A Minibinder for an OmpH Family Outer Membrane Protein from Bacteroidota

The target is an OmpH family outer membrane protein from Bacteroidota, and the binder is a minibinder of 65 residues.

Target sequence: MKKVFGILLFAALLFTAQDGFAQSFKTGHINRDDIIMALPDYDTAMKQYNAFGQELTNALELMQVEYNNKLDQYVKDSKTLTDLVKANKEQELADMQNRINNFQQQAQVQLQEKQAELLNPIIEKVTTAINDVAKEGGYVYIYDVRTLVYVDTVKSTDIAPLVKSKLGIKE

Starting binder sequence: NQLGKIKAKSAVRNTLKVAKAEAGDDISDEEYEEILESVYEELLEEYSDVMSEDEFDEIFDKVTG

Co-folded model of the target and the binder:
């Protein structure tokens, strides 16, 4: 009884002593977008995205010019056209406008898909570098600063320099 | 967005063209201003979720000026 009581009392003291060692989590923070935009891959992706967007813009402009020209001709001719011919030409103009609207809608979707296609590999590269730095440094949490109202820059480490070094980015 | 601006510019141009043709070649300056106001209000509302009012005003002024 006395030896068992001493062991239980000692075990209870160990539990209370561990309450005095509040677990501190090693935390870091980073602006991930800043890292993405610092990569040469990002400049290349943006040039390709802008070129693709310009190609779609040029195509839409050509479709609009063709419609405008057909409408102008119809306005000039309409006073001398029979009702049947007018209805046919008006249907042709409506069909052209529908094709323009469909192209614009599809172009918006393709721009979003192109952006994801070009940026996702870069995002993955940066995310992998962040994960590697976090694992090597024993970090429990890495926060994206853009989602934080506040960060204590003494208690939380800005890991951007380490991530840039991992990716080969100077400065 | 640039795609929306291209469509808005063409819409202003074409809507005015049709409205002027329907009104006739000899409309007064006052009748023309009423057409401009009607077209402005209609298309501003139509394009309000694609661009700001300032952006639409620039397009409208460029086409009508």
């Amino acid at each position: 009884m006395k030896k068992v009581f001493g062991i239980l009392l000692f075990a209870a003291l160990l539990f209370t002593a561990q309450d005095g060692f509040a677990q501190s989590f090693k935390t870091g923070h980073i602006n991930r977008d800043d890292i993405i935009m610092a990569l040469p891959d990002y400049d290349t992706a943006m040039k390709q995205y802008n070129a693709f967007g310009q190609e779609l813009t040029n195509a839409l402009e050509l479709m609009q010019v063709e419609y405008n020209n057909k409408l102008d001709q119809y306005v000039k001719d309409s006073k001398t056209l029979t009702d049947l011919v007018k209805a046919n030409k008006e249907q042709e103009l409506a069909d052209m406008q529908n094709r323009i609207n469909n192209f614009q809608q599809q172009a918006q979707v393709q721009l979003q898909e192109k952006q994801a296609e070009l940026l996702n590999p870069i995002i993955e590269k940066v995310t992998t570098a962040i994960n590697d730095v976090a694992k090597e440094g024993g970090y429990v949490y890495i926060y994206d600063v853009r989602t934080l109202v506040y960060v204590d820059t003494v208690k939380s480490t800005d890991i951007a320099p380490l991530v840039k070094s991992k990716l080969g980015i100077k400065e | 967005n640039q795609l929306g601006k291209i469509k808005a510019k063409s819409a202003v141009r074409n809507t005015l063209k049709v409205a002027k043709a329907e009104a006739g070649d000899d409309i007064s300056d006052e009748e023309y201003e009423e057409i401009l106001e009607s077209v402005y209000e209609e298309l501003l509302e139509e394009y309000s979720d694609v661009m700001s009012e300032d952006e639409f005003d620039e397009i409208f002024d460029k086409v009508t000026g």

Every structure and every effect on binding described here is computed, not measured: each verdict reflects how a structure prediction model scored the interface, and whether any of these designs really binds is unknown.

The first step is the mutation G4N, in the binder's first helix. For the G4N variant, the binding affinity is predicted to improve. Gly4 has no side chain and makes no steady contact with the target. Asn4 forms a hydrogen bond to the target's Gln104. The likely benefit is that a polar side chain now meets a polar target residue where there was nothing before. G4N is carried forward, and the design containing it becomes the best design so far.

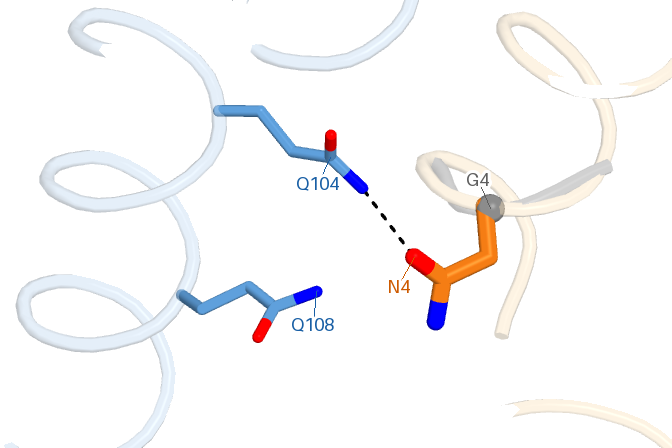
Close-up of G4N near target residues Gln104 and Gln108, with the old side chain in gray, the new one in orange and the target in blue. Here and below, any dashes link polar atoms that lie close in one sampled model; the text counts only contacts that most of the models share.

The next step is L3A, one position earlier in the same helix. Under the L3A variant, interaction with the target is predicted to be strongly disfavoured. In the best design so far, Leu3 packs against the target's Leu60, Gln104 and Ala107. With Ala3 the model no longer settles on a reliable placement, so no new contacts can be described. A plausible reason is size: alanine is too small to fill the space that leucine occupies. Leu3 stays.

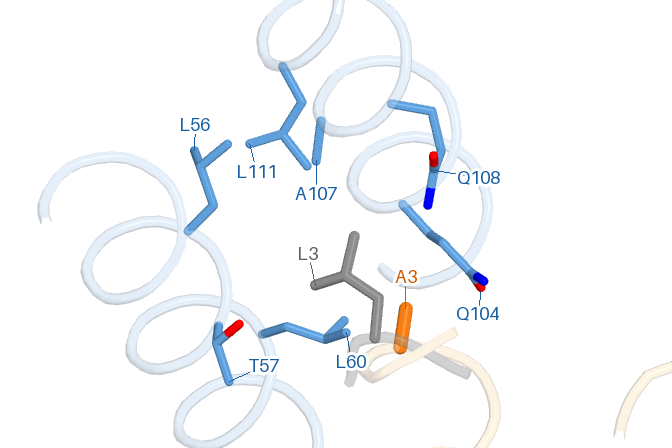
Close-up of L3A, with target residues including Leu60, Gln104, Ala107 and Gln108.

Consider R13Y, midway along the first helix, which is predicted to worsen binding by a large margin. Arg13 forms a salt bridge with the target's Asp72 and lies against the target's Asn68. Tyrosine is large and can take part in polar contacts, but it carries no positive charge, and the modelled complex loses its dependable pose. The loss of the charge opposite Asp72 is the simplest explanation. The best design so far keeps Arg13.

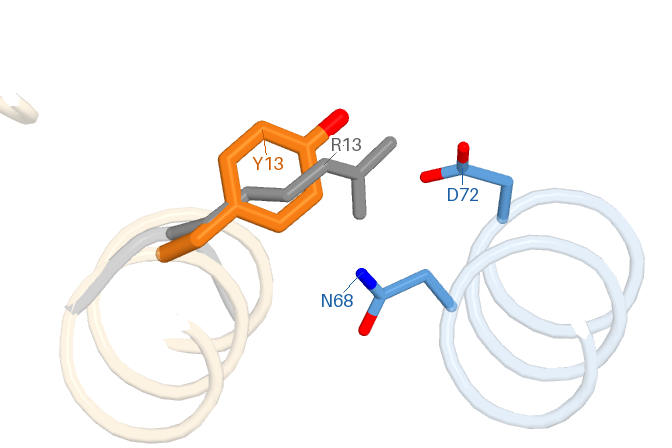
Close-up of R13Y beside target residues Asn68 and Asp72.

Summary line: V18A and binding to the target. Predicted direction: downward, and steeply. Val18 sits further along the first helix, where it packs against the target's Leu71. Alanine is also nonpolar but smaller, and the model finds no trustworthy arrangement for the variant. The probable cost is lost nonpolar contact with Leu71. Val18 is retained.

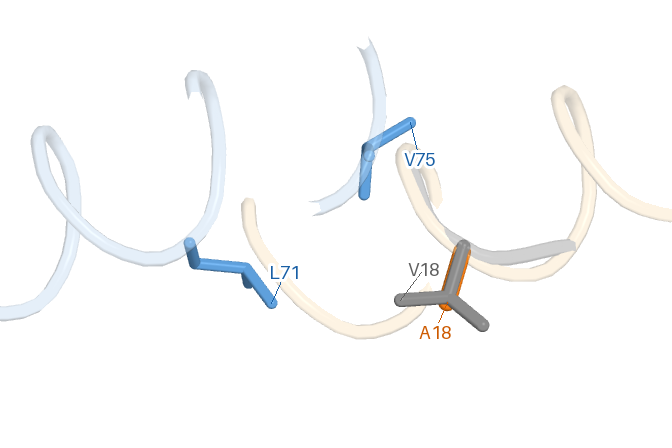
Close-up of V18A, the variant laid onto the earlier design's pose, with target residues Leu71 and Val75.

The mutation Q2N shortens a side chain near the start of the helix while keeping its amide. For the Q2N variant, the binding affinity is predicted to hold roughly steady. Gln2 packs against the target's Thr57, whereas Asn2 makes only slight contact with it. The shorter reach probably accounts for the weaker contact, which seems to matter little to the prediction. With no clear gain, the best design so far keeps Gln2.

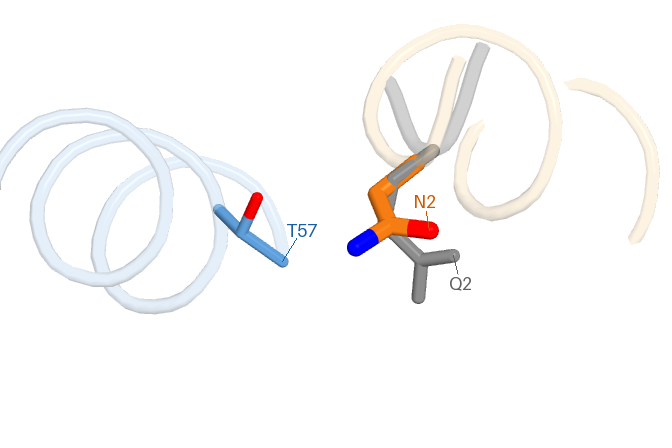
Close-up of Q2N near the target's Thr57.

The next step returns to position 13 with R13M. Under the R13M variant, interaction with the target is predicted to be strongly disfavoured. Arg13 again starts with its salt bridge to the target's Asp72 and its packing on Asn68. Methionine is long and flexible but uncharged, and the model offers no dependable pose for it. As with tyrosine, the missing positive charge is a reasonable explanation. Arg13 remains.

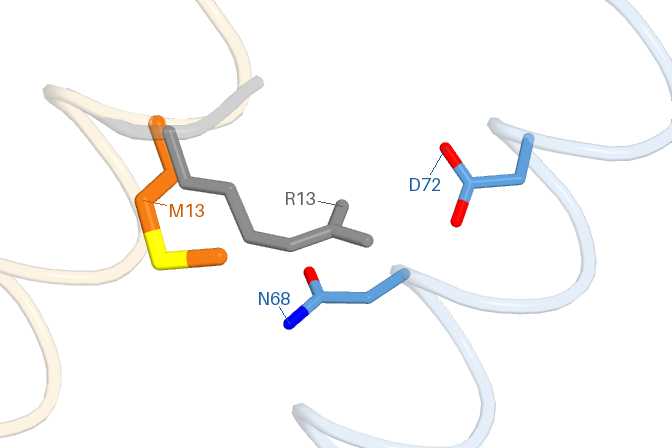
Close-up of R13M beside target residues Asn68 and Asp72.

Consider S10N, on the first helix between Ile6 and Arg13, which is predicted to improve binding. Ser10 makes one hydrogen bond, to the target's Gln64. Asn10 bonds to both Gln64 and Asn68 of the target and also packs against Gln64. Elsewhere, the binder's Asn1 gains a hydrogen bond to the target's Gln108, while Ile6 gives up its packing on Gln64. The larger amide side chain probably suits this polar pair better than the small hydroxyl does. S10N is carried forward, joining G4N in the best design so far.

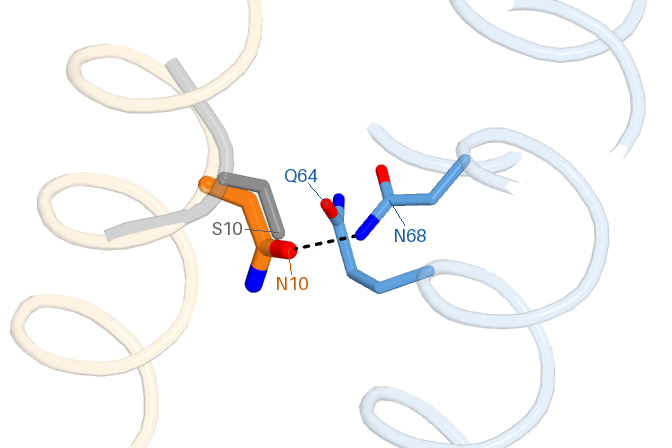
Close-up of S10N facing target residues Gln64 and Asn68.

Summary line: R13S and binding to the target. Predicted direction: downward, by a large margin. Serine is small, polar and uncharged. In place of Arg13's salt bridge with the target's Asp72 and its packing on Asn68, Ser13 makes no lasting contact with the target. Both the charge and the reach are gone, which fits the predicted loss. The best design so far is unchanged.

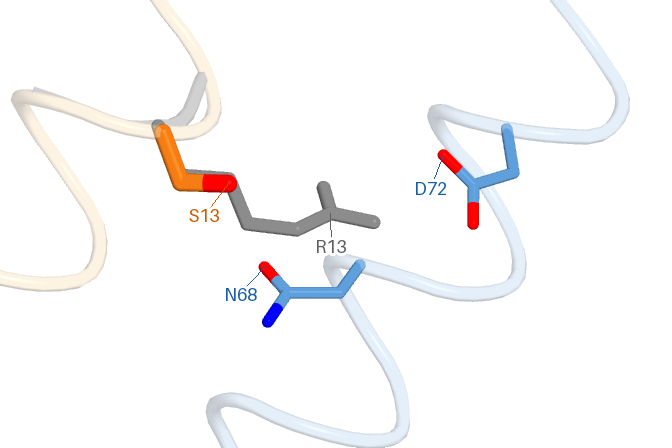
Close-up of R13S beside target residues Asn68 and Asp72.

The mutation R13N places an amide at the same position. For the R13N variant, the binding affinity is predicted to decline sharply. Asn13 has no steady contact with the target, so the salt bridge to Asp72 and the packing on Asn68 both disappear. Away from the mutation, Leu3 gains packing on the target's Gln104, but Asn1 loses its hydrogen bond to Gln108 and Lys17 loses its packing on Val75. A neutral amide evidently does not stand in for the positive charge in the model. Arg13 stays.

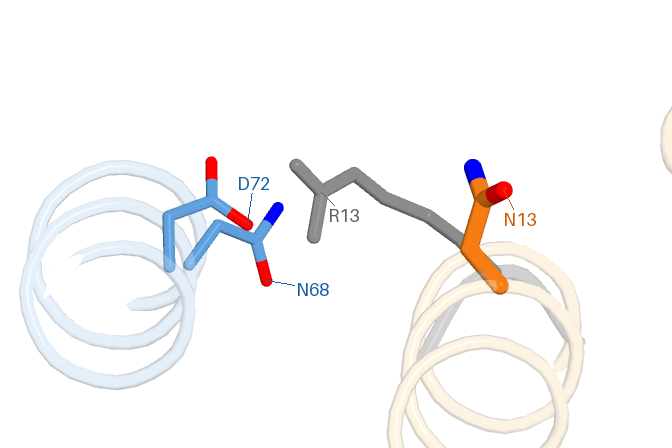
Close-up of R13N beside target residues Asn68 and Asp72.

The next step is N14S, at the neighbouring helix position. Under the N14S variant, interaction with the target is predicted to be strongly disfavoured. Asn14 makes a hydrogen bond to the target's Asn68 and packs against Leu71. Serine is still polar but smaller, and the model cannot place the variant with confidence. Its shorter side chain may be unable to serve both target residues at once. Asn14 is kept.

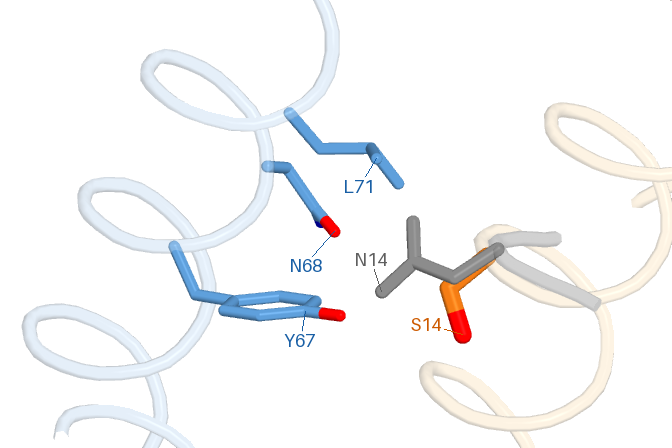
Close-up of N14S near target residues Tyr67, Asn68 and Leu71.

Consider N10D, which replaces the recently introduced Asn10 and is predicted to worsen binding by a large margin. Asn10 bonds to the target's Gln64 and Asn68 and packs on Gln64. Aspartate is nearly the same size, but it exchanges a neutral amide for a negative charge, and the modelled pose becomes unreliable. Since size barely changes, the added charge is the likeliest culprit. Asn10 remains in the best design so far.

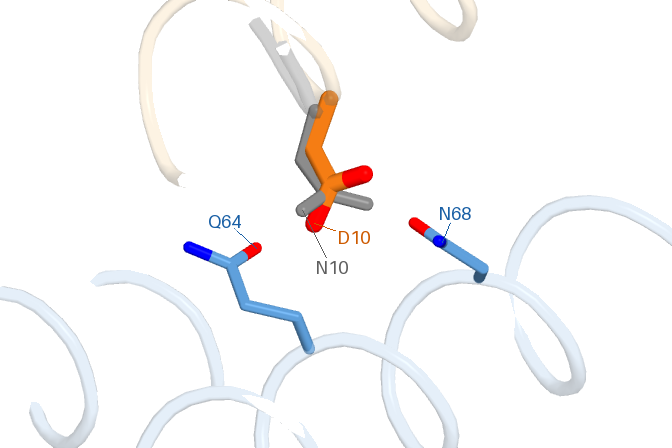
Close-up of N10D facing target residues Gln64 and Asn68.

Summary line: N10I and binding to the target. Predicted direction: downward, again by a large margin. Isoleucine offers a bulky nonpolar side chain where Asn10 had bonded to the target's Gln64 and Asn68. The model reaches no firm placement for it. A side chain that cannot form hydrogen bonds is probably a poor partner for these two polar residues. Asn10 stays.

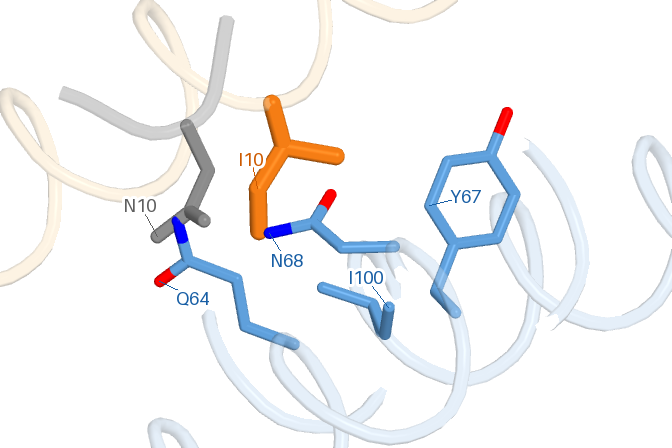
Close-up of N10I, with target residues Gln64, Tyr67, Asn68 and Ile100.

The mutation A21I enlarges a nonpolar side chain further along the first helix. For the A21I variant, the binding affinity is predicted to decline sharply. Ala21 has only marginal contact with the target's Val75, while Ile21 packs firmly against it. At the far end of the interface, Asn1 loses its hydrogen bond to the target's Gln108. The local contact improves, so the contacts do not readily explain the size of the drop. Ala21 is retained.

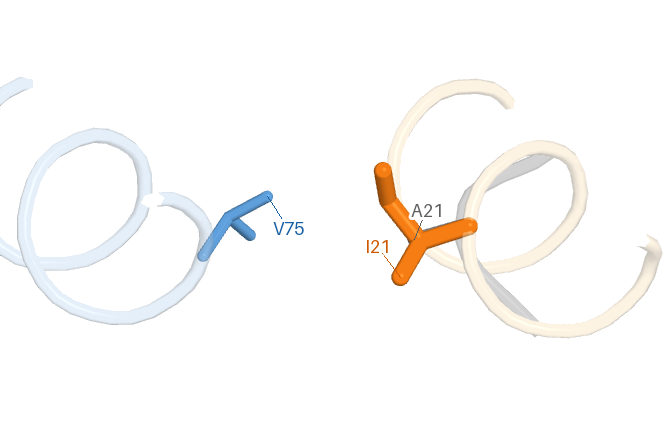
Close-up of A21I near the target's Val75.

The next step is N14Y. Under the N14Y variant, interaction with the target is predicted to be strongly disfavoured. Asn14's hydrogen bond to the target's Asn68 and its packing on Leu71 are the contacts at stake. Tyrosine is much larger and aromatic, and no dependable pose emerges. Its bulk may not fit where asparagine does. Asn14 stays in the best design so far.

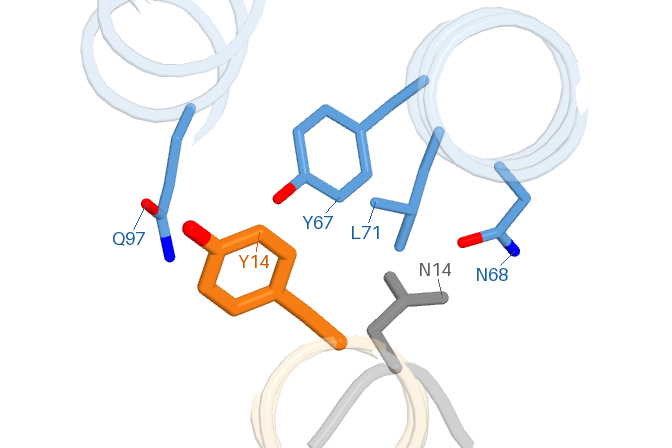
Close-up of N14Y, with target residues Tyr67, Asn68, Leu71 and Gln97.

Consider I6R, near the start of the first helix, which is predicted to worsen binding by a large margin. Ile6 packs against the target's Thr57, Leu60 and Glu61. Arginine could in principle attract Glu61, but it puts a charge where a nonpolar side chain had met Leu60, and the model does not settle on a pose. The loss of nonpolar packing is a likely cause. Ile6 is kept.

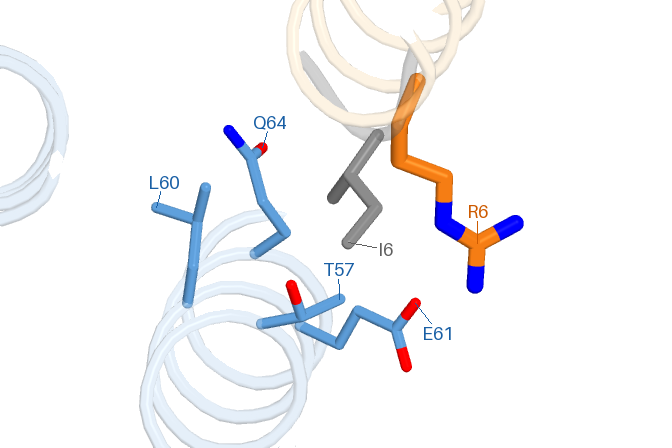
Close-up of I6R, with target residues Thr57, Leu60, Glu61 and Gln64.

Summary line: K17L and binding to the target. Predicted direction: none to speak of. Lys17 forms a salt bridge with the target's Asp72 and packs on Asp72 and Val75. Leu17 gives up the salt bridge but packs against Leu71, Asp72 and Val75. Added nonpolar contact probably offsets the lost charge pairing. With no clear gain, Lys17 remains in the best design so far.

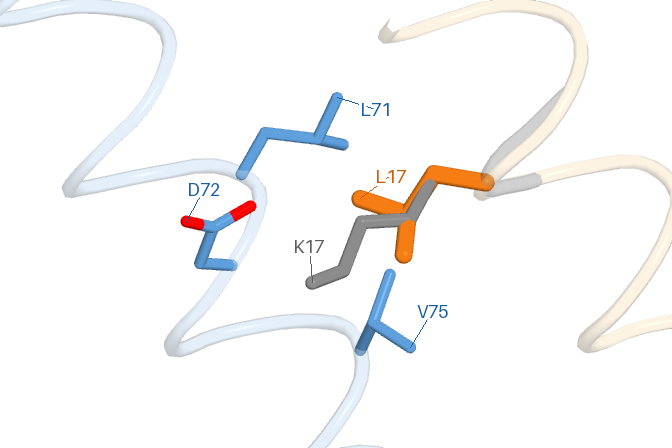
Close-up of K17L beside target residues Leu71, Asp72 and Val75.

The mutation K7M replaces a charged side chain with a nonpolar one of similar length. For the K7M variant, the binding affinity is predicted to improve. Lys7 makes a hydrogen bond to the target's Asn101 and packs on Gln104. Met7 packs against Leu60, Ile100, Asn101 and Gln104, and nearby Leu3 gains packing on the target's Gln108. Wider contact with nonpolar Leu60 and Ile100 probably outweighs the lost hydrogen bond. K7M is carried forward, alongside G4N and S10N.

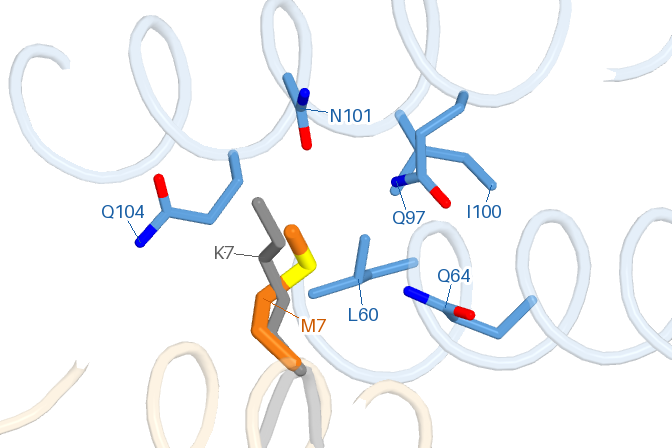
Close-up of K7M, with target residues including Leu60, Ile100, Asn101 and Gln104.

The next step is I6H, beside the new Met7. Under the I6H variant, interaction with the target is predicted to be strongly disfavoured. Ile6 packs on the target's Thr57, Leu60 and Glu61, but His6 keeps only the contact with Thr57. Leu3 picks up packing on Leu56, which does not make up the difference. The more polar histidine appears to be a weaker match for Leu60. Ile6 stays.

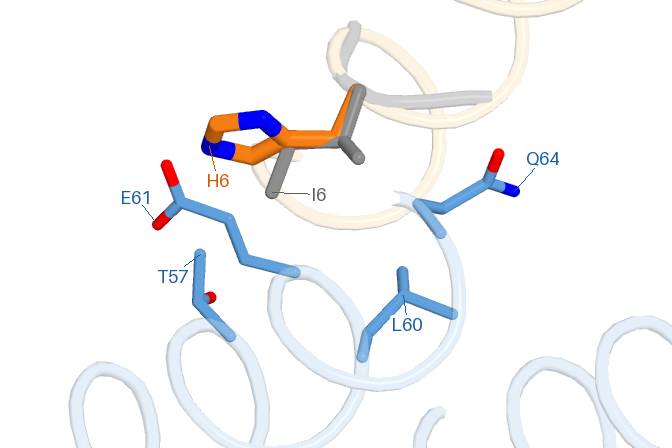
Close-up of I6H, with target residues Thr57, Leu60, Glu61 and Gln64.

Consider R13Y once more, now tried in a design that also carries Asn10 and Met7; it is predicted to worsen binding by a large margin. Arg13 still pairs with the target's Asp72 and packs on Asn68, and replacing it with tyrosine again leaves the model without a dependable pose. The changed surroundings do not rescue the substitution, which is consistent with a need for positive charge here. Arg13 is kept.

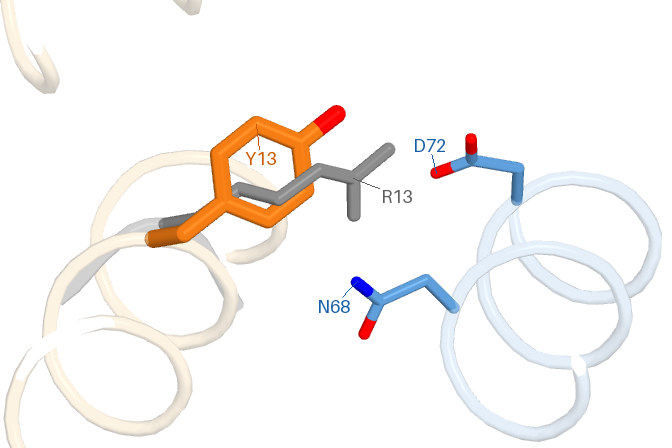
Close-up of R13Y, in the design carrying Asn10 and Met7, beside target residues Asn68 and Asp72.

The overall best design is therefore the starting binder with G4N, S10N and K7M. It is predicted to bind far better than the starting design, and its modelled interface is confident, though only an experiment could show whether it binds.

Final binder sequence: NQLNKIMAKNAVRNTLKVAKAEAGDDISDEEYEEILESVYEELLEEYSDVMSEDEFDEIFDKVTG

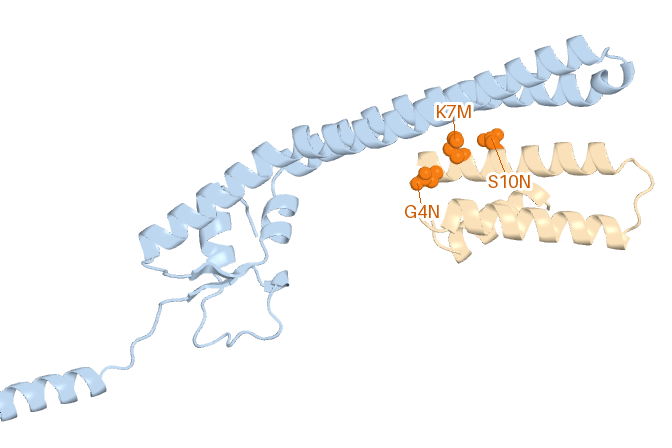
The whole final complex, with the target in pale blue, the binder in pale orange, and the side chains that differ from the start, Asn4, Met7 and Asn10, as orange spheres.

What this target wants, as far as the predictions show, is one binder helix whose side chains match a surface of alternating character. Leu3, Ile6 and Val18 carry much of the nonpolar contact, with Leu60 and Leu71 of the target among their partners. The predictions favor keeping these side chains nonpolar and full-sized: alanine fails at positions 3 and 18, and arginine and histidine fail at position 6. Position 7 favors methionine over lysine, in keeping with the nonpolar Leu60 and Ile100 nearby.

Between these contacts lie polar ones. Asparagine is favored at position 4 over glycine, and at position 10 over serine, aspartate and isoleucine, where it faces the target's Gln64 and Asn68. At position 14, asparagine is favored over both the smaller serine and the larger tyrosine.

Position 13 gives the most consistent lesson: tyrosine, methionine, serine and asparagine all fare far worse than arginine, so a positive charge facing the target's Asp72 looks important, although lysine is untested there. Position 17 is more tolerant, with lysine and leucine predicted to perform about equally, and asparagine does about as well as glutamine at position 2. The predictions also advise against isoleucine at position 21, for reasons the contacts leave unclear: gaining a contact does not guarantee a better design.